Interviewer: The starting design is a 67-residue minibinder against a TonB family protein from Leyella lascolaii.

Target: MKRFLMMAVAVMMMTLTANAQTAKEQKDKVYDVCEVLPEYPGGTIALMKFLGENVVYPPEAAKRKEQGRVLVGFVVEKDGSISDTEILTHATPALDEAAVATVKKMPRWKPGMQDGKKVRVKFSVPITFRLK

Starting binder: EEEEEEEERRQSAENFMGLIEDQARIVTRAARKAKRPSRKTRRTFRKSFANIGKLRKEYDEFLDQMQ

The two are predicted to dock like this:
């Protein structure tokens, strides 16, 4: 009798814990349009310098003469961190991977603002791979 | 060597302009989908288009730095 009741309470507590964790993992709306855009530290000019300095042309892609443009999407979070990286426009698997790797190296951004509040904003950057 | 630096600058300019074009497309698409936008939503769109204008001014500065 006592052991059955303890097991039932434990199962109930585990269920409540799982629901709470699921609720904690739900995120707020992601904006496509907002009043103040998120901003890379130092502005868009600094972002372009970062991309030029950090994009790595994969050697295997260069040997295969692969070229193209990858559009990488991501979310700038309320704390400026970058999440939910995805490829919006593909080039080749090797170039796509290199572009995603570059985006993941970015420092925290200044978050976007809507109605005086920091909000989650979907953003994207194009990365061009062209051989000389 | 000079050709490699010129190509890198050209690619950066293309990426910068591509970023501006993507933001313009997103805002324009959202504005067209908003059939009867509220006053607050219209203000948001105005500010969003202004953001694109600021990006364009940054782009012009970027091009000036390349000369």
């Amino acid at each position: 009798m006592k052991r059955f009741l303890m097991m039932a309470v434990a199962v109930m507590m585990m269920t409540l814990t799982a629901n709470a964790q699921t609720a904690k993992e739900q995120k707020d709306k992601v904006y496509d349009v907002c009043e103040v855009l998120p901003e890379y530290p130092g502005g868009t000019i600094a972002l372009m310098k970062f991309l030029g300095e950090n994009v790595v042309y994969p050697p295997e892609a260069a040997k295969r003469k692969e070229q193209g443009r990858v559009l990488v999407g991501f979310v700038v979070e309320k704390d400026g961190s970058i999440s939910d990286t995805e490829i919006l426009t593909h080039a080749t698997p090797a170039l796509d991977e290199a572009a995603v790797a570059t985006v993941k190296k970015m420092p925290r951004w200044k978050p976007g603002m809507q109605d005086g509040k920091k909000v989650r904003v979907k953003f994207s950057v194009p990365i061009t791979f062209r051989l000389k | 060597e000079e050709e490699e630096e010129e190509e890198e600058r050209r690619q950066s300019a293309e990426n910068f302009m591509g970023l501006i074009e993507d933001q313009a497309r997103i805002v324009t698409r959202a504005a067209r989908k908003a059939k009867r936008p509220s006053r607050k939503t219209r203000r948001t769109f105005r500010k969003s288009f202004a953001n694109i204008g600021k990006l364009r001014k940054e782009y012009d500065e970027f091009l000036d730095q390349m000369q």

How does it sit?

Designer: Two helices lie against the target. On the first, binder Phe16 and Leu19 meet target Met48 and Phe123, while binder Asn15 hydrogen-bonds to a target strand. The second follows the target loop around Cys34. All structures and outcomes here are computed, not measured. A candidate's mutations carry forward only if it outperforms the parent, the best design so far.

Interviewer: Binder Thr44 touches target Cys34 and Glu35 and hydrogen-bonds to Gln114; binder Leu55 grazes target Leu37 and Thr44. What's the verdict on Thr44→Leu with Leu55→Thr?

Designer: Unfavorable: much weaker predicted binding. Leu44 reaches target Val33 but cannot hydrogen-bond to Gln114, and binder Ser48 and Glu58 lose bonds to the target backbone. Added nonpolar contact apparently doesn't repay those losses.

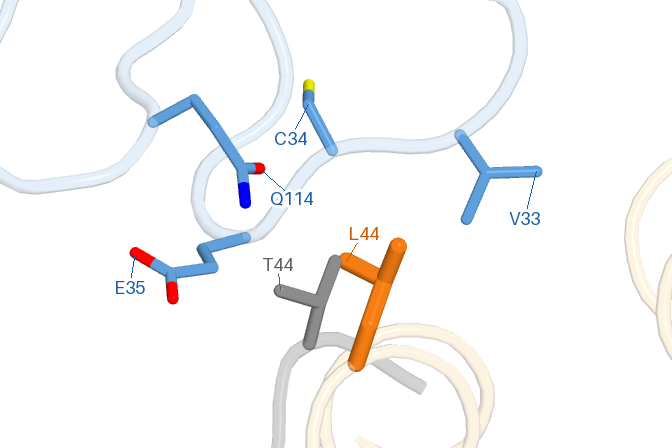
Thr44→Leu, with the old side chain gray, the new one orange, and target Val33, Cys34, Glu35 and Gln114 blue. Dashes in these pictures mark polar contacts in a single prediction; only those that persist from model to model count as bonds in the text.

Interviewer: Binder Leu19 rests on target Phe123, and binder Ser48 hydrogen-bonds to target Cys34's backbone. If I introduce Leu19→His and Ser48→Leu, does binding go down?

Designer: Yes, predicted binding drops sharply. His19 adds target Met48 and Pro126, while Leu48 trades the hydrogen bond for target Val33 and Leu37. A polar ring in nonpolar surroundings or bulk against the loop could be responsible.

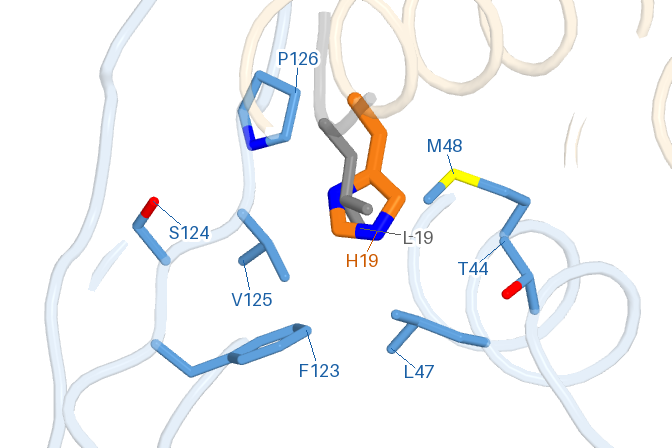
Leu19→His near target Met48, Phe123 and Pro126.

Interviewer: Would Leu19→Ala with Ala30→Pro hurt the binder's grip? The leucine meets target Phe123, and the alanine brushes target Val33.

Designer: Yes, it is predicted to weaken greatly. No reliable bound arrangement emerges, so there are no contacts to interpret. Alanine removes nonpolar surface, and proline may disrupt the first helix.

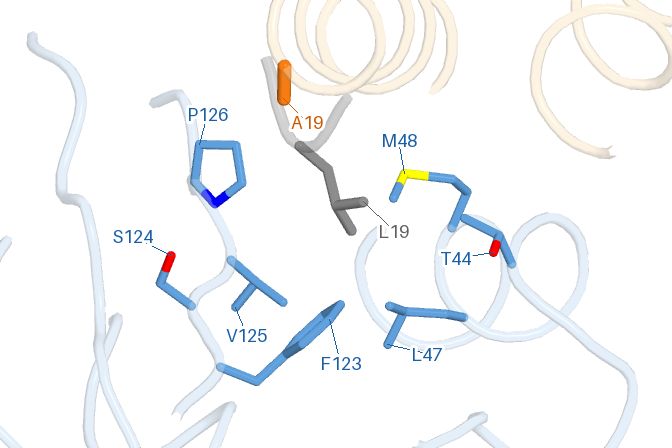
Leu19→Ala laid onto the parent's pose, near target Met48 and Phe123.

Interviewer: Binder Glu7 forms a salt bridge with target Arg130, and binder Gly18 skims target Arg69 and Pro126. Does Glu7→Gly with Gly18→Ala sacrifice strength?

Designer: No, predicted strength is preserved, and the parent stays. The bridge disappears while Ala18 settles on target Pro126. The effects may cancel, or both may be small.

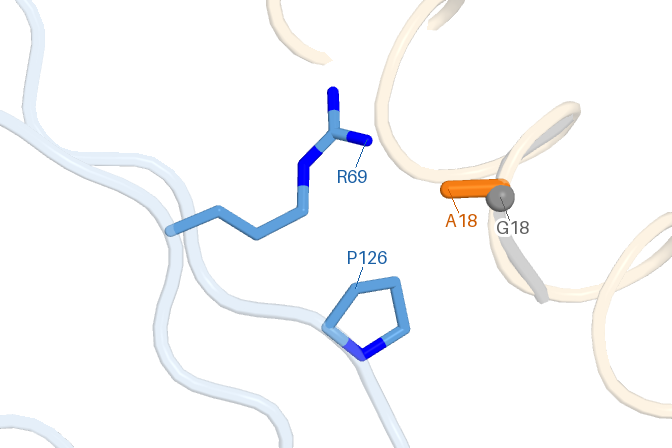
Gly18→Ala beside target Arg69 and Pro126.

Interviewer: Binder Asp22 hydrogen-bonds to target Ser124, one helical turn from that lightly touching Gly18. Is Gly18→Thr with Asp22→Asn likely to make the binder stickier?

Designer: No, predicted binding is essentially unchanged. Thr18 hydrogen-bonds to target Arg69 and meets Pro126, but Asn22 only grazes target Leu71 and Ser124. One hydrogen bond may simply replace another.

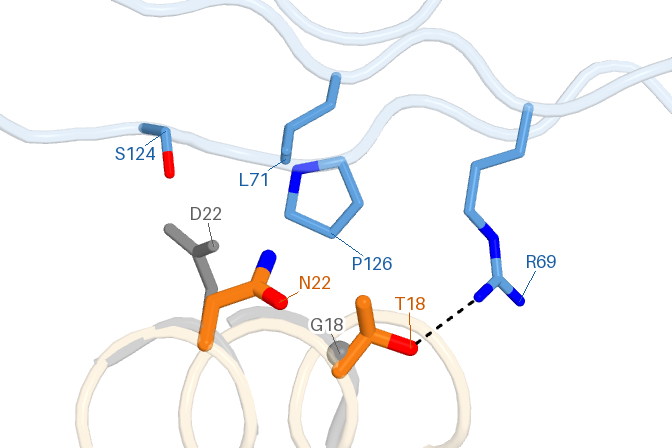
Gly18→Thr and Asp22→Asn with target Arg69, Leu71, Ser124 and Pro126.

Interviewer: Binder Asn15 touches target Pro126 and hydrogen-bonds to Thr128; binder Ser48 bonds to target Cys34's backbone. Weaker or stronger with Asn15→Asp and Ser48→Ala?

Designer: Stronger in the prediction, so this becomes the parent. Asp15 keeps those contacts and adds a salt bridge to target Arg69. Ala48 only brushes the loop, while binder Asn51 takes over the bond to target Cys34. Adding a complementary charge without changing shape plausibly helps, though either mutation could contribute.

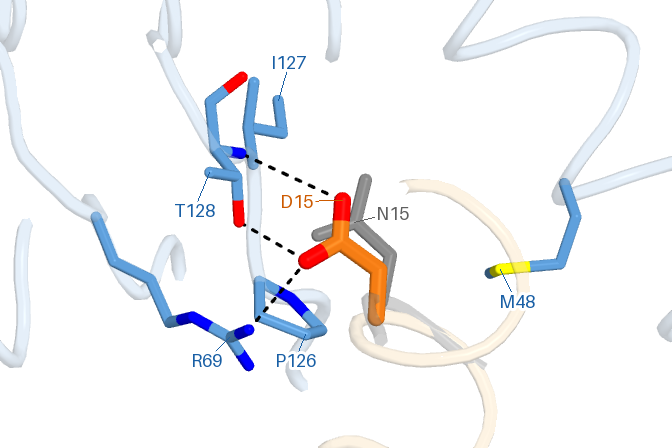
Asn15→Asp among target Arg69, Pro126 and Thr128.

Interviewer: Binder Ser12 just reaches target Met48, and binder Leu19 still meets target Phe123. What's the verdict on Ser12→Val with Leu19→Tyr?

Designer: Unfavorable: far weaker predicted binding. Both new side chains contact target Met48, but binder Phe16 loses it, and binder Asp15 leaves target Pro126. The added bulk may displace useful neighbors.

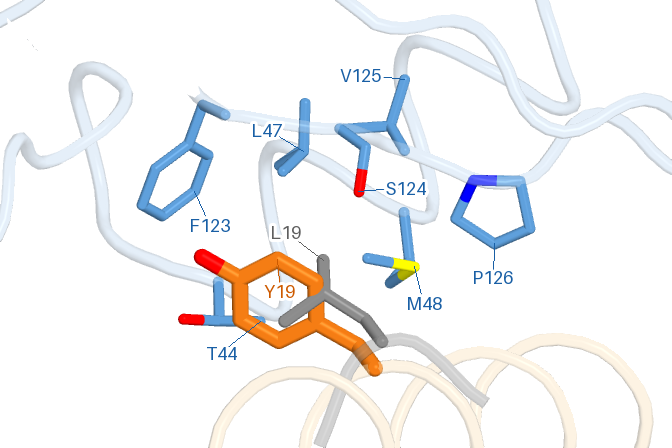
Leu19→Tyr near target Thr44, Met48 and Phe123.

Interviewer: Binder Ala48 grazes target Val33 and Cys34, and binder Leu55 now rests on target Thr44. With Ala48→Gly and Leu55→Trp, does binding go down?

Designer: Yes, it is predicted to fall steeply. Trp55 reaches target Leu37 and Phe123 and hydrogen-bonds to target Thr44, yet binder Gln23, Phe45 and Asn51 lose contacts. The large ring may act as a wedge, and glycine may loosen the second helix.

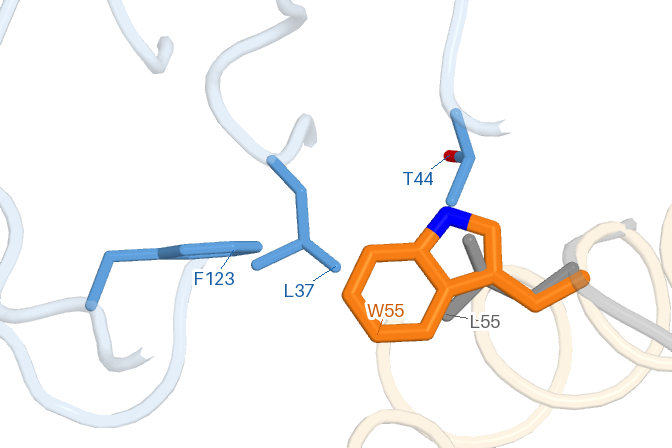
Leu55→Trp with target Leu37, Thr44 and Phe123.

Interviewer: Binder Gln11 now hydrogen-bonds to target Thr128's backbone, and binder Ala48 has that light loop contact. Would Gln11→Met with Ala48→Val hurt the grip?

Designer: Yes, modelled binding weakens. Met11 gives up the bond and lies against target Arg130. Val48 presses on target Val33 and Cys34, while binder Phe45 loses Val33. Crowding at the loop or the missing bond could explain it.

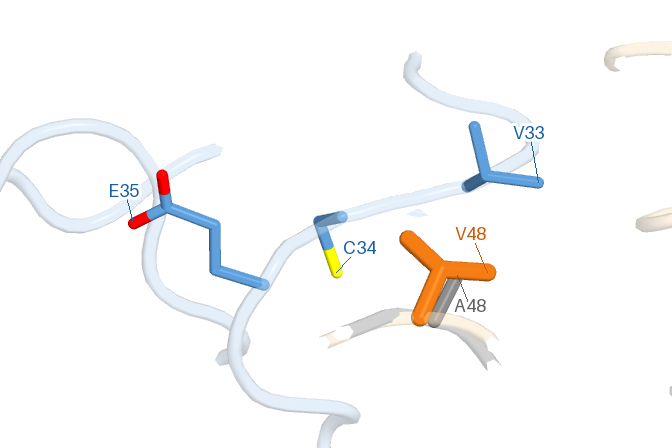
Ala48→Val against target Val33, Cys34 and Glu35.

Interviewer: Does Gln11→Ile with Asp22→Thr sacrifice strength? The glutamine bonds to target Thr128, and the aspartate now leans on target Leu71.

Designer: No, computed strength holds, and the parent stays. Ile11 instead meets target Met48 and Lys49, while Thr22 skims target Leu71 and Ser124. The glutamine's hydrogen bond therefore seems replaceable.

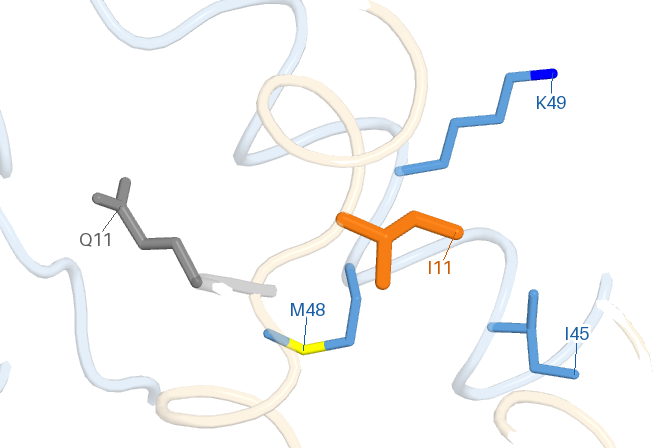
Gln11→Ile near target Met48 and Lys49, with the old binder laid onto the new pose.

Interviewer: Binder Asp15 pairs with target Arg69, and binder Phe16 covers target Thr44, Ile45 and Met48. Is Asp15→Asn with Phe16→Leu likely to be stickier?

Designer: No, it is predicted to be much less sticky. Asn15 hydrogen-bonds to target Arg69 and Thr128 but lacks the salt bridge, and Leu16 misses target Ile45. Both the charge and the ring's reach may matter.

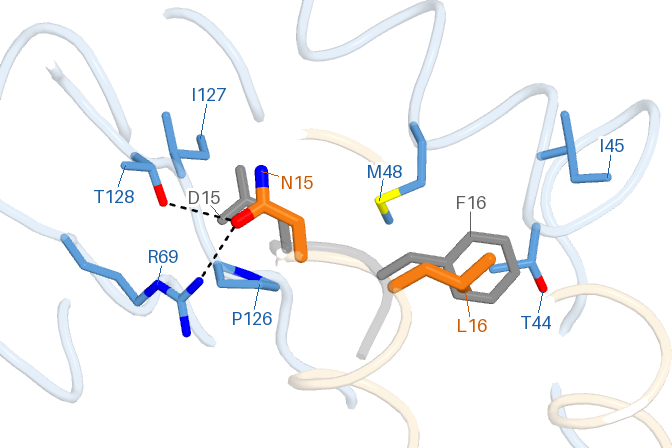
Asp15→Asn and Phe16→Leu with target Ile45, Met48, Arg69 and Thr128.

Interviewer: Binder Lys40 makes a salt bridge with target Asp115. Weaker or stronger with Lys40→Arg and Glu61→Asp, where the glutamate scarcely reaches target Ile45?

Designer: Neither, by the prediction. Arg40 keeps the bridge and Asp61 remains peripheral, consistent with swaps that preserve charge.

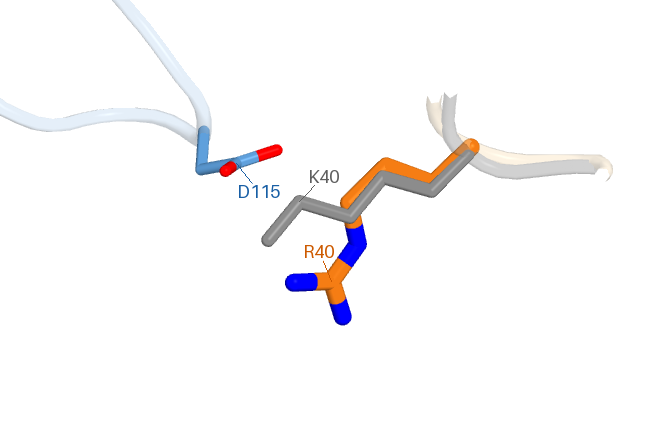
Lys40→Arg beside target Asp115.

Interviewer: Binder Phe62 rests on target Ile45, which binder Glu61 only brushes. What's the verdict on Glu61→Leu with Phe62→Tyr?

Designer: Indifferent: no real predicted change. Both new residues contact target Ile45. Tyrosine preserves the aromatic contact, and extra packing at this edge seems to add little.

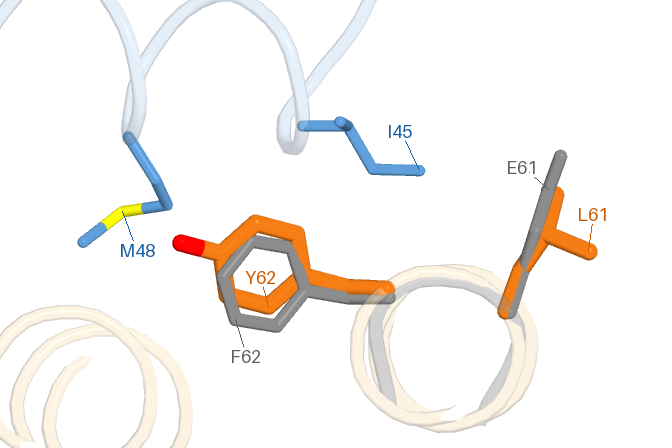
Phe62→Tyr and Glu61→Leu near target Ile45 and Met48.

Interviewer: Binder Phe16 and Leu19 cover the target patch from Ile45 and Met48 to Phe123. If I introduce Phe16→Val and Leu19→Val, does binding go down?

Designer: Yes, predicted binding drops. Val16 exchanges target Ile45 for Leu47, and Val19 meets target Phe123 and Val125. Shorter side chains may fill the space less well, and valine is less suited to helices.

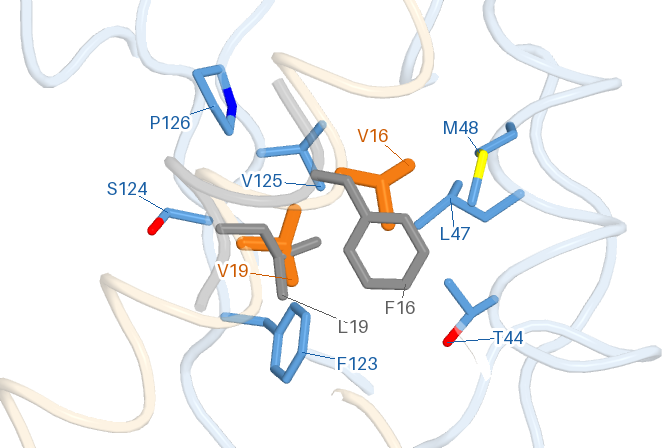
Leu19→Val and Phe16→Val with target Leu47, Met48, Phe123 and Val125.

Interviewer: Binder Glu4 touches target Lys132, and binder Leu19 sits on target Phe123. Would Glu4→Gln with Leu19→Trp hurt the grip?

Designer: Yes, severely in the prediction. Gln4 keeps its contact. Trp19 spreads onto target Thr44, Met48 and Pro126 and bonds to Ser124's backbone, but binder Asp15 and Gln23 lose packing. The ring probably gains contacts at its neighbors' expense.

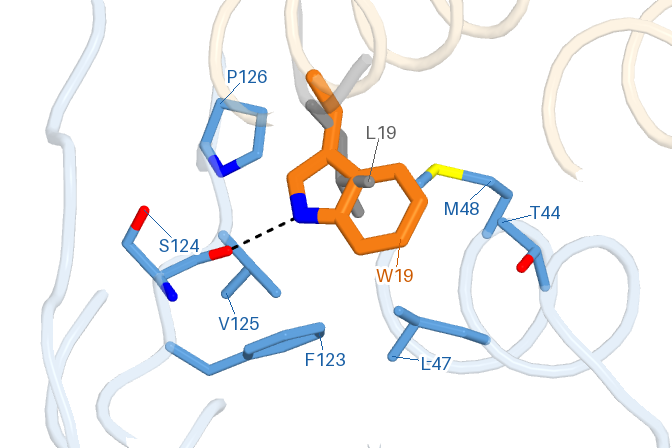
Leu19→Trp among target Met48, Phe123, Ser124 and Pro126.

Interviewer: Binder Glu1 has no lasting target contact, and binder Asp22 lies against target Leu71. Does Glu1→Ser with Asp22→Ile sacrifice strength?

Designer: No, predicted strength improves, making this the parent. Ser1 stays free, Ile22 rests on target Leu71, and binder Glu7 and Glu14 regain bonds to target Arg130 and Arg69. A nonpolar partner plausibly suits leucine better than aspartate, asparagine or threonine does, though the two mutations aren't separated.

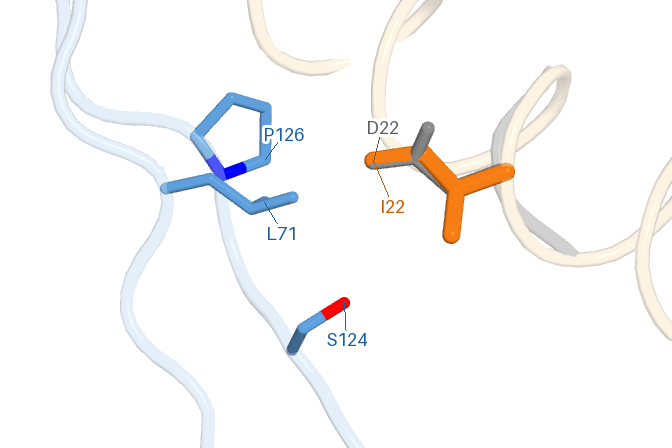
Asp22→Ile beside target Leu71, Ser124 and Pro126.

Interviewer: Neither binder Glu8 nor Tyr59 consistently touches the target. Is Glu8→Arg with Tyr59→Arg likely to be stickier?

Designer: No, expected binding is about the same, so the parent stays. Arg8 reaches target Gly52, Arg59 remains unengaged, and binder Glu7 loses its salt bridge. These look like minor exchanges at the rim.

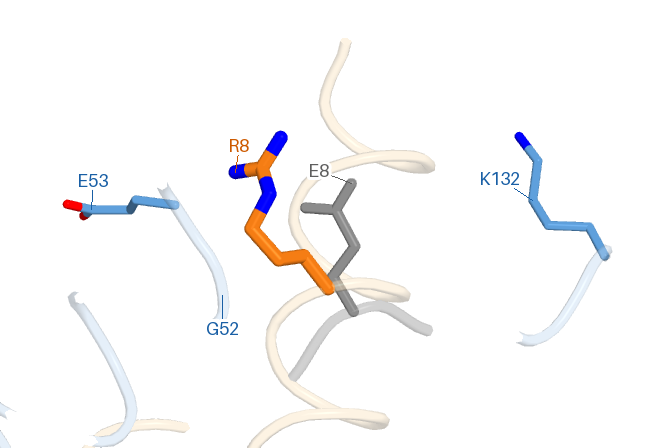
Glu8→Arg near target Gly52, Glu53 and Lys132.

Interviewer: Binder Asp15 links target Arg69 and Thr128, and binder Ile26 touches target Asp32. Weaker or stronger with Asp15→His and Ile26→Leu?

Designer: Much weaker, as modelled. Leu26 keeps its contact. His15 still bonds to target Thr128's backbone, but loses the bond to its side chain and the bridge to target Arg69. Removing the small, negative side chain is the likelier cause.

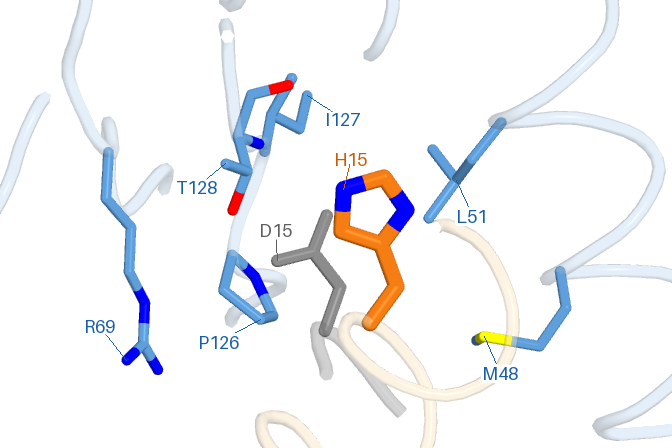
Asp15→His among target Leu51, Arg69, Ile127 and Thr128.

Interviewer: Which design comes out best overall?

Designer: The one carrying Glu1→Ser, Asn15→Asp, Asp22→Ile and Ser48→Ala. It is predicted to bind better than the start, with a confidently modelled interface.

Final binder: SEEEEEEERRQSAEDFMGLIEIQARIVTRAARKAKRPSRKTRRTFRKAFANIGKLRKEYDEFLDQMQ

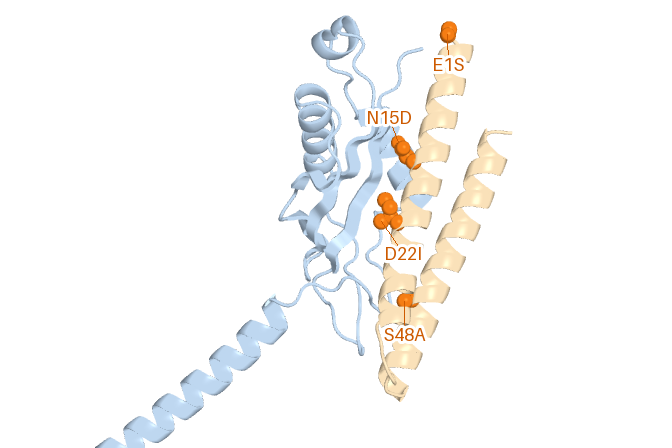
The final complex, with the target pale blue, the binder pale orange and the mutated side chains as orange spheres.

Interviewer: What does this target want from a binder?

Designer: Since mutations come in pairs, individual preferences are inferences. On the binder's first helix, the predictions favor aspartate at 15, joining target Arg69 and Thr128. Beside it they favor fitted nonpolar side chains: phenylalanine at 16 over target Ile45 and Met48, leucine at 19 on target Phe123, and isoleucine at 22 on target Leu71.

On the second helix, they favor a small alanine at 48, leucine at 55, and hydrogen bonds from binder Thr44, Asn51 and Glu58. Lysine or arginine serves at 40, and phenylalanine or tyrosine at 62.

They disfavor losing the charge at 15, adding bulk at 48 or 55, and putting proline in the first helix. Every candidate replacing binder Leu19 fares worse, even when the replacement touches more of the target, so the predictions favor side chains that fit without displacing their neighbors.